Mutating a minibinder against PhoU

The target is the phosphate-specific transport system accessory protein PhoU from a Clostridia bacterium.

Target sequence: MELSRADARRMGGAYHVLSDIERVGDHAQNIAEYAQRCRTGTVVFSQEAIAELQQLTALVDEILDLSFSYYMKEIDLDLAAIEEKEEHIDELVAQFSANHVTRLNDNRCNAESGLIFSEILTDLERVADHAFNIAQAARNHR

Starting binder sequence: MKKKKELSEEEIDEFLRRYKKYSKYPLDALQLFLDLLSNPDSDSDDKDKELEELFEEFEEFFRFRKERKR

Computed backbone of the complex, before any changes:
């Protein structure tokens, strides 16, 4: 018993969007938990690390807004523009990860702060990735 | 026949609106915390209160997600 191609696409599209929405929620929850640990713990970030996280958080906030608004047809923007922002975020995550390794090798970061920095980077990247996937799924709108 | 699975498109839009709203709280909290670390001599009492309020609203998001797992 095989579904038609249209039926399979419809079912697959809906499941993918719901999955991406849940993944955004998962990573947002992780970010909140790490932010709480930062507030109640003895986290020490260098000014360079703080600036890196500030920049990345702002970009992720922006792509989240754009991607959801694009899916809901609330903005008139080319999907390629959102894709460029996601690619930029990926480039910065790679650069900030390399900077972080350098800081660890220079003993400029304690172990707990270093782990938290890396986890926040990962979750921010994942939010952006899944936000872009939601924007891509807008092709299933009819 | 239509309607055996029914209208998931409106449900997806509702989930997106709620997730968009609630997903911003963790990002706002992180941003505020980073601002505190960047300027330790600023008005930290006001920022601590704002941060506390953001984390309280975040618990609604956690409750919302827990209810969905039923």
């Amino acid at each position: 018993m095989e579904l038609s191609r249209a039926d399979a696409r419809r079912m697959g599209g809906a499941y993918h969007v719901l999955s991406d929405i849940e993944r955004v929620g998962d990573h947002a929850q992780n970010i909140a938990e790490y932010a709480q640990r930062c507030r109640t713990g003895t986290v020490v970030f260098s000014q360079e690390a703080i600036a890196e996280l500030q920049q990345l958080t702002a970009l992720v906030d922006e792509i989240l807004d754009l991607s959801f608004s694009y899916y809901m047809k609330e903005i008139d923007l080319d999907l390629a523009a959102i894709e460029e922002k996601e690619e930029h975020i990926d480039e910065l995550v790679a650069q900030f990860s390399a900077n972080h390794v350098t800081r660890l090798n220079d003993n400029r970061c304690n172990a707990e702060s270093g782990l938290i920095f890396s986890e926040i980077l990962t979750d921010l990247e994942r939010v952006a990735d899944h936000a872009f996937n939601i924007a891509q799924a807008a092709r299933n709108h009819r | 026949m239509k309607k055996k699975k029914e209208l998931s498109e409106e449900e997806i839009d509702e989930f997106l609106r709620r997730y968009k709203k609630y997903s911003k709280y963790p990002l706002d909290a992180l941003q505020l915390f980073l601002d505190l670390l960047s300027n330790p001599d600023s008005d930290s009492d006001d920022k601590d209160k704002e941060l506390e309020e953001l984390f309280e609203e975040f618990e609604e998001f956690f409750r919302f997600r827990k209810e969905r797992k039923r």

Every structure and every effect on binding described here comes from computation, not experiment.

What is the predicted impact of E9G and L34R on binding strength? It decreases, and the mutant cannot be placed reliably. The binder's Glu9 only grazes the target, but Leu34 rests against target Ile50, Leu53 and Gln54, a largely nonpolar patch that probably disfavors arginine. Glycine may also weaken the first helix.

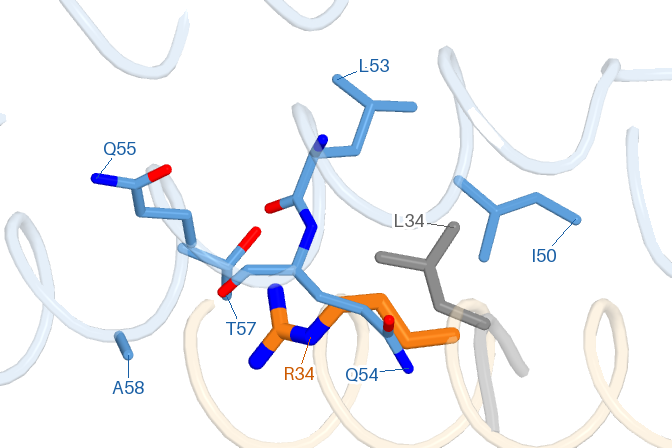
L34R, overlaid on the earlier pose near target Ile50, Leu53 and Gln54, with the old side chain gray, the new one orange and target residues blue. Only one of the repeated predictions is pictured each time, with dashes for its possible hydrogen bonds; a bond that most other predictions lack is treated as absent in the text.

Are E9L, F15A and L37A predicted to make the binder bind better? No, binding stays about the same. The binder's Leu9 reaches target Arg10 and Met11, and Ala37 still touches Ile50, but Ala15 loses the contact with Leu18. Gains and losses may cancel.

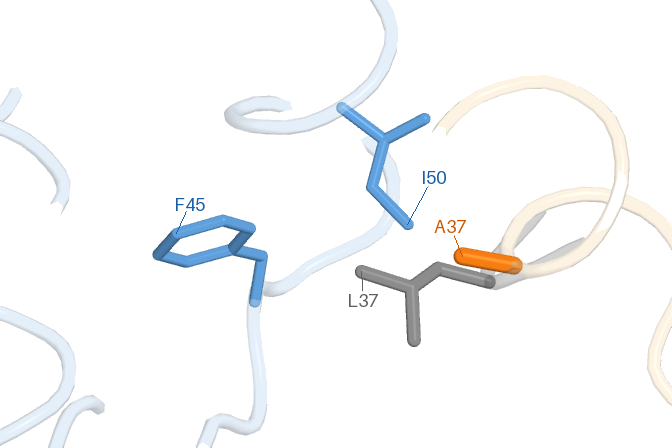
L37A beside target Phe45 and Ile50.

With L16K and Q31N, should we expect the binder to improve? No, expect a decline, with no dependable pose. The binder's Gln31 is peripheral, whereas Leu16 nestles among target Ile21, Phe68, Tyr71, Met72 and Ile134. Putting a charge into that hydrophobic cluster is the likelier problem.

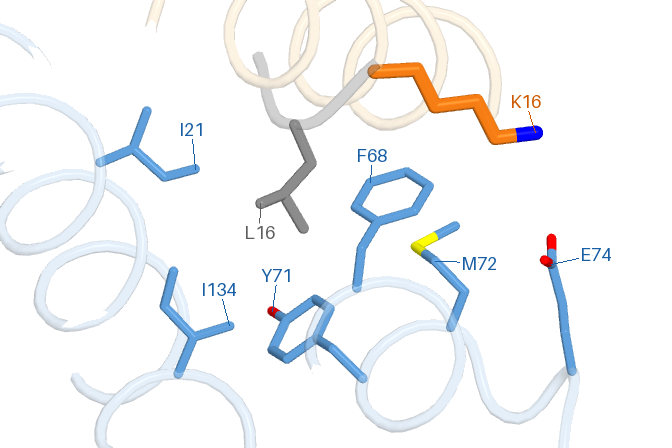
L16K among target Ile21, Phe68, Tyr71 and Met72.

What do L37W and R65T do to the modelled interaction? They loosen it, leaving the pose uncertain. Tryptophan may be too bulky beside target Ile50, and threonine cannot reproduce the salt bridges from the binder's Arg65 to target Glu22 and Asp26.

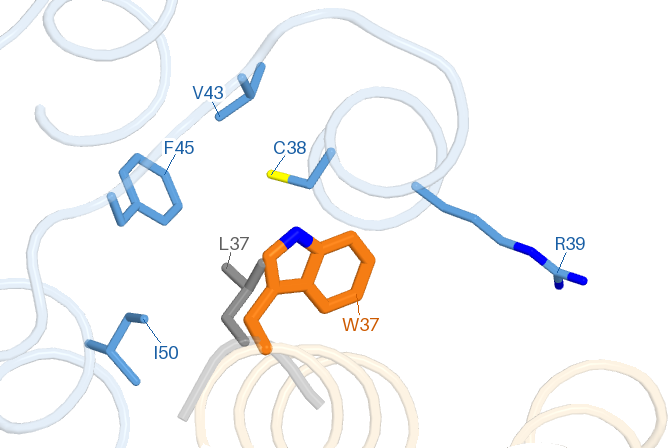
L37W near target Cys38, Phe45 and Ile50.

Is the predicted effect of L37H and E52D on affinity positive, negative or null? Essentially null. The binder's His37 trades packing against target Ile50 for a backbone hydrogen bond with Gln47. Asp52, shorter but still acidic, keeps the salt bridge to target Arg39.

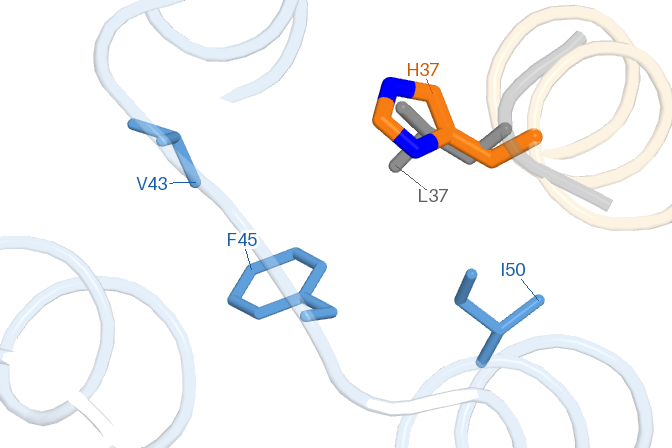
L37H beside target Val43, Phe45 and Ile50.

Does the F15K, L30N and L51Q mutant retain less predicted affinity than the best design so far? Yes, far less, and its placement is unreliable. The binder's Phe15 covers target Leu18, Leu30 meets Ile31, Thr57 and Ile120, and Leu51 lies along Arg39. Making them all polar probably sacrifices much of that packing, though the blame cannot be divided.

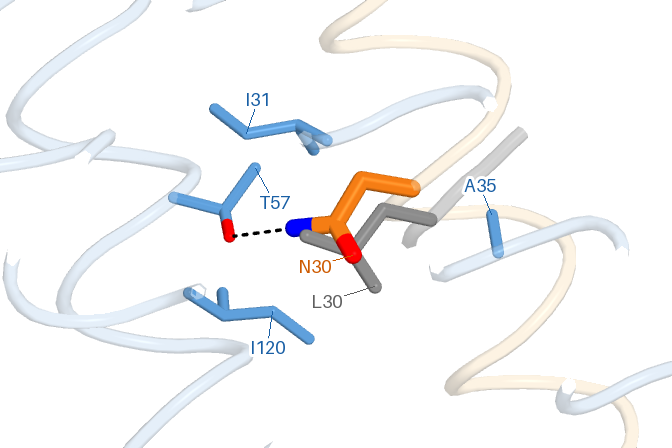
L30N near target Ile31, Thr57 and Ile120.

How do K24T and F61V affect computed binding strength? It decreases, and no trustworthy pose emerges. The binder's Lys24 pairs with target Asp61 and Asp65, which short, neutral threonine cannot do. Phe61 has no stable target contact at this stage, so the lost salt bridges are the more evident explanation.

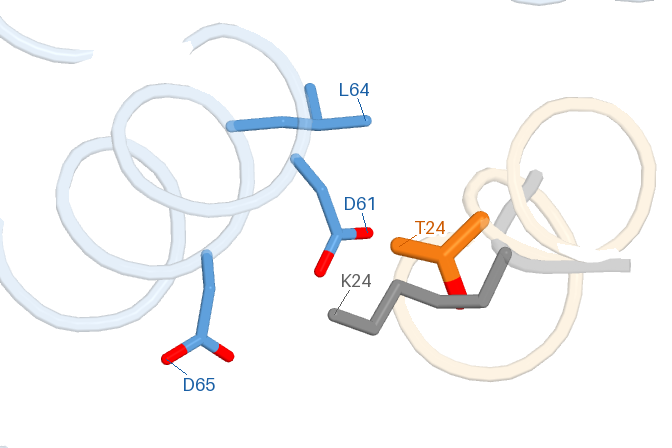
K24T near target Asp61, Leu64 and Asp65.

Do L30D and F61Y give better predicted binding? No, it is much worse, with no convincing placement. F61Y only adds a hydroxyl, but L30D would bury a negative charge against target Ile31 and Ile120, which is probably costly.

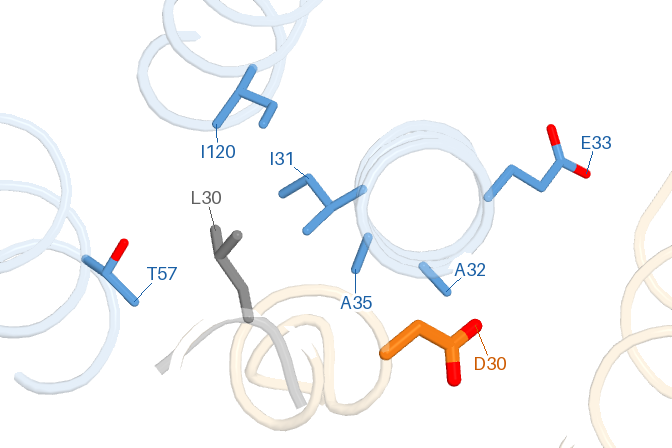
L30D, overlaid on the earlier pose near target Ile31, Thr57 and Ile120.

Should we expect an improvement from K4Y, K20R and F58L? Yes, improvement is expected, and this mutant becomes the best design so far. In a binder loop, Tyr4 makes new contacts with target Tyr15 and Leu18 and hydrogen-bonds to Glu22. Arg20 keeps the lysine's contacts with target Phe68 and Ser69 and adds salt bridges to Asp65 and Glu74. These gains plausibly outweigh the reduced packing of Leu58, which only brushes target Ala32.

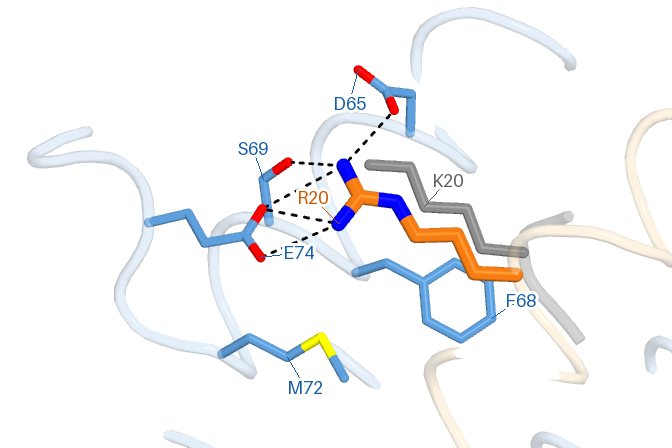
K20R among target Asp65, Phe68, Ser69 and Glu74.

What happens to the predicted interaction with E9I and L30M? It tightens, and both mutations are carried forward. The binder's Met30 keeps target Ile31 and Ile120 while also reaching Leu53, Thr57 and Leu124, suggesting that its long, flexible side chain fills the pocket better. Ile9 lies against target Asp7 and Met11. It gives up Glu9's salt bridge to target Arg10, but the pose shifts and the binder's Asp13 takes over that role.

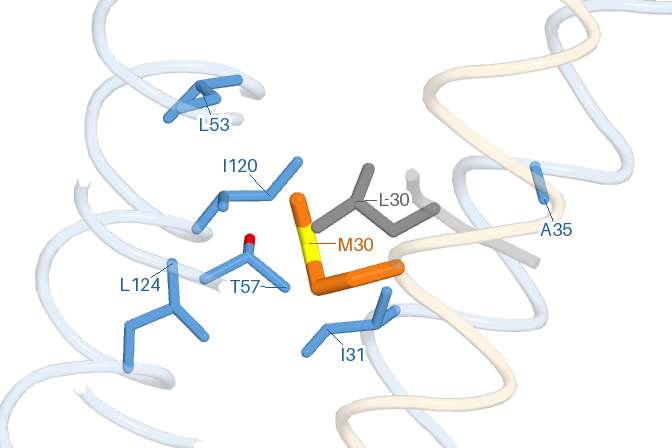
L30M among target Ile31, Leu53, Thr57, Ile120 and Leu124.

Do Y19E and L58F have a positive, negative or null effect on computed affinity? Strongly negative. The binder's Glu19 keeps target Ile21 but loses Leu18, and brings an acid near target Glu22, while Tyr4 loses its hydrogen bonds. Phe58 regains its original contacts with target Gln29 and Ala32, so Y19E seems the likelier cause.

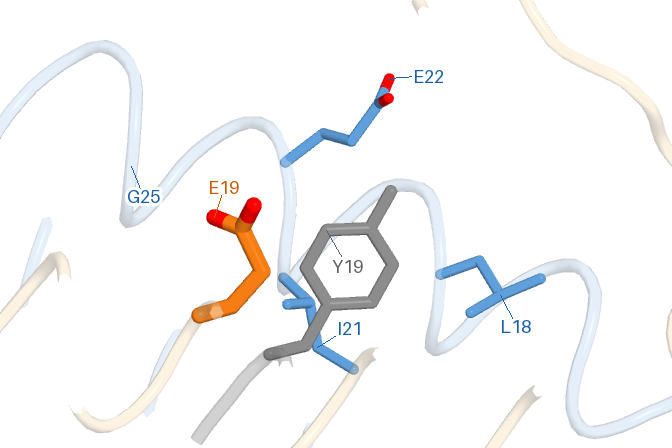
Y19E near target Leu18, Ile21 and Glu22.

Is the Y19F and F61Q mutant predicted to retain less affinity than the best design so far? Yes, much less, and its pose is doubtful. The binder's Phe61 now lies over target Glu22 and Gly25, a surface glutamine may cover poorly. Y19F preserves the ring that meets target Leu18 and Ile21, but a role for the lost hydroxyl cannot be excluded.

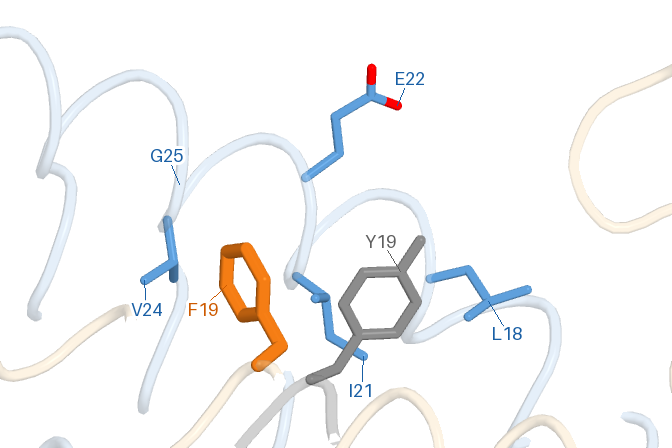
Y19F near target Leu18, Ile21 and Gly25.

What impact do Y25L and F64A have on predicted binding strength? It increases, and both are kept. The local contacts do not explain why: binder position 25 skims target Ala28 before and after, and position 64 has no lasting target contact either way. The effect may be indirect, since the binder's Leu51, Leu58 and Phe61 gain target Arg39, Gln29 and Ile21, respectively, although other contacts disappear.

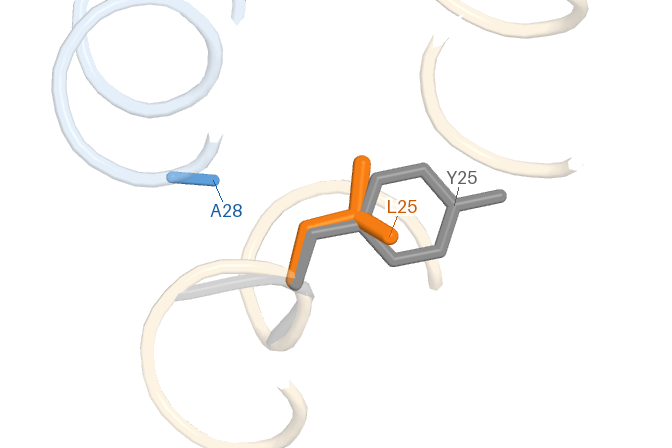
Y25L beside target Ala28.

Do I9Q and L36K make the modelled binding better? No, it is far worse. The binder's Gln9 leaves target Asp7, Arg10 and Met11, and Lys36 abandons leucine's contacts with Ala35, Cys38 and Arg39, perhaps repelled by the arginine. The pose shifts, and the salt bridge from binder Asp13 to target Arg10 breaks.

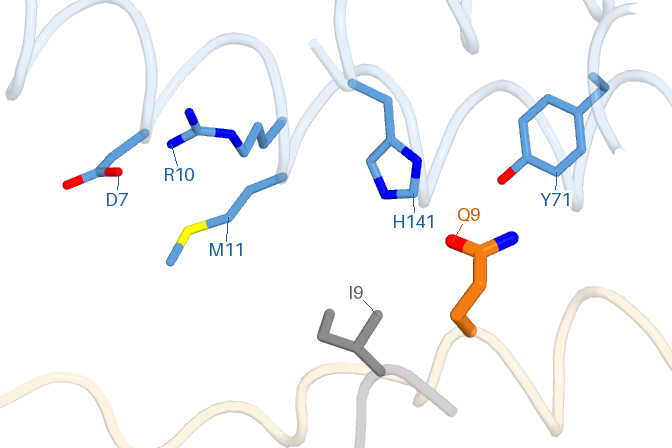
I9Q with target Asp7, Arg10, Met11 and Tyr71.

If we introduce L16V, L25M and L34Y, should we expect the binder to improve? No, expect a steep decline. The binder's shorter Val16 loses target Ala14, Val17 and Leu18, meeting Ile21 and Phe68 instead, and Met25 makes no persistent contact. Tyr34 adds a hydrogen bond to target Thr57, but Met30 loses Thr57 and Leu124, so the larger ring may disturb the neighboring pocket.

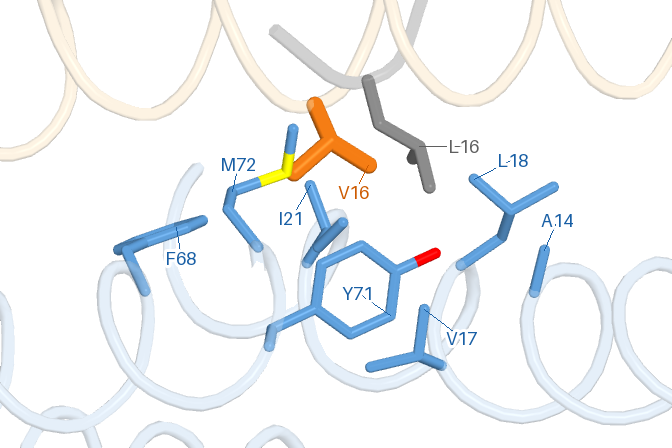
L16V among target Ala14, Val17, Leu18, Ile21, Phe68 and Tyr71.

What are F15M and R68S predicted to do to the interaction? Nothing notable; it holds, and neither is adopted. The binder's Met15 covers target Leu18 as phenylalanine does. Ser68 forfeits a salt bridge to target Glu22, possibly dispensable because other basic binder residues lie nearby.

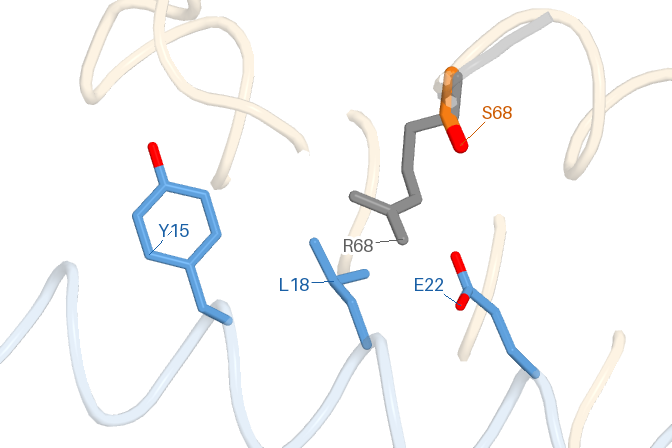
R68S near target Tyr15, Leu18 and Glu22.

The best design overall carries K4Y, E9I, K20R, Y25L, L30M, F58L and F64A. It has a confidently modelled interface and is predicted to bind far better than the starting design.

Final binder sequence: MKKYKELSIEEIDEFLRRYRKYSKLPLDAMQLFLDLLSNPDSDSDDKDKELEELFEELEEFFRARKERKR

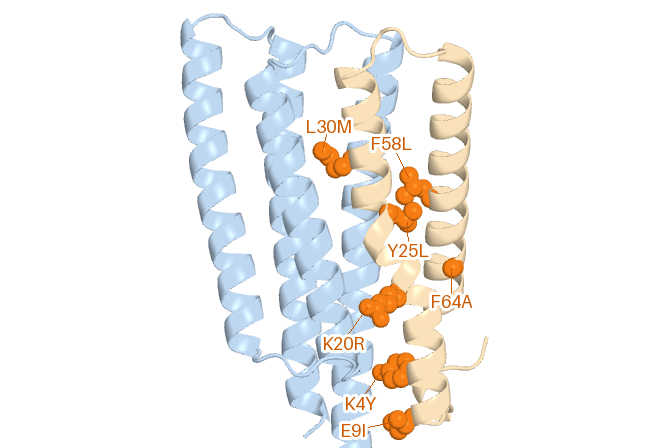
The final complex, with the target pale blue, the binder pale orange and side chains that differ from the start as orange spheres.

Because mutations always come in groups, preferences at single positions are inferences. The predictions favor a hydrophobic face on the binder's first helix: Ile9 against target Met11, Leu16 and Tyr19 around Leu18, Met30 in the Ile31 and Ile120 pocket, Leu34 against Leu53, and Leu36 by Cys38. Binder Tyr4 and Phe61 extend the packing. Around this face they favor complementary charges, with binder Arg20 facing target Glu74, Lys24 facing Asp61 and Asp65, Arg65 facing Asp26, and Asp13 facing Arg10.

Binder positions 15, 37, 52 and 68 appear to tolerate some changes. The predictions argue against polar or charged replacements at binder positions 16, 30, 34 and 36, shrinking Leu16, replacing Tyr19, removing the positive charges at 24 and 65, and placing bulky aromatic rings at 34 or 37.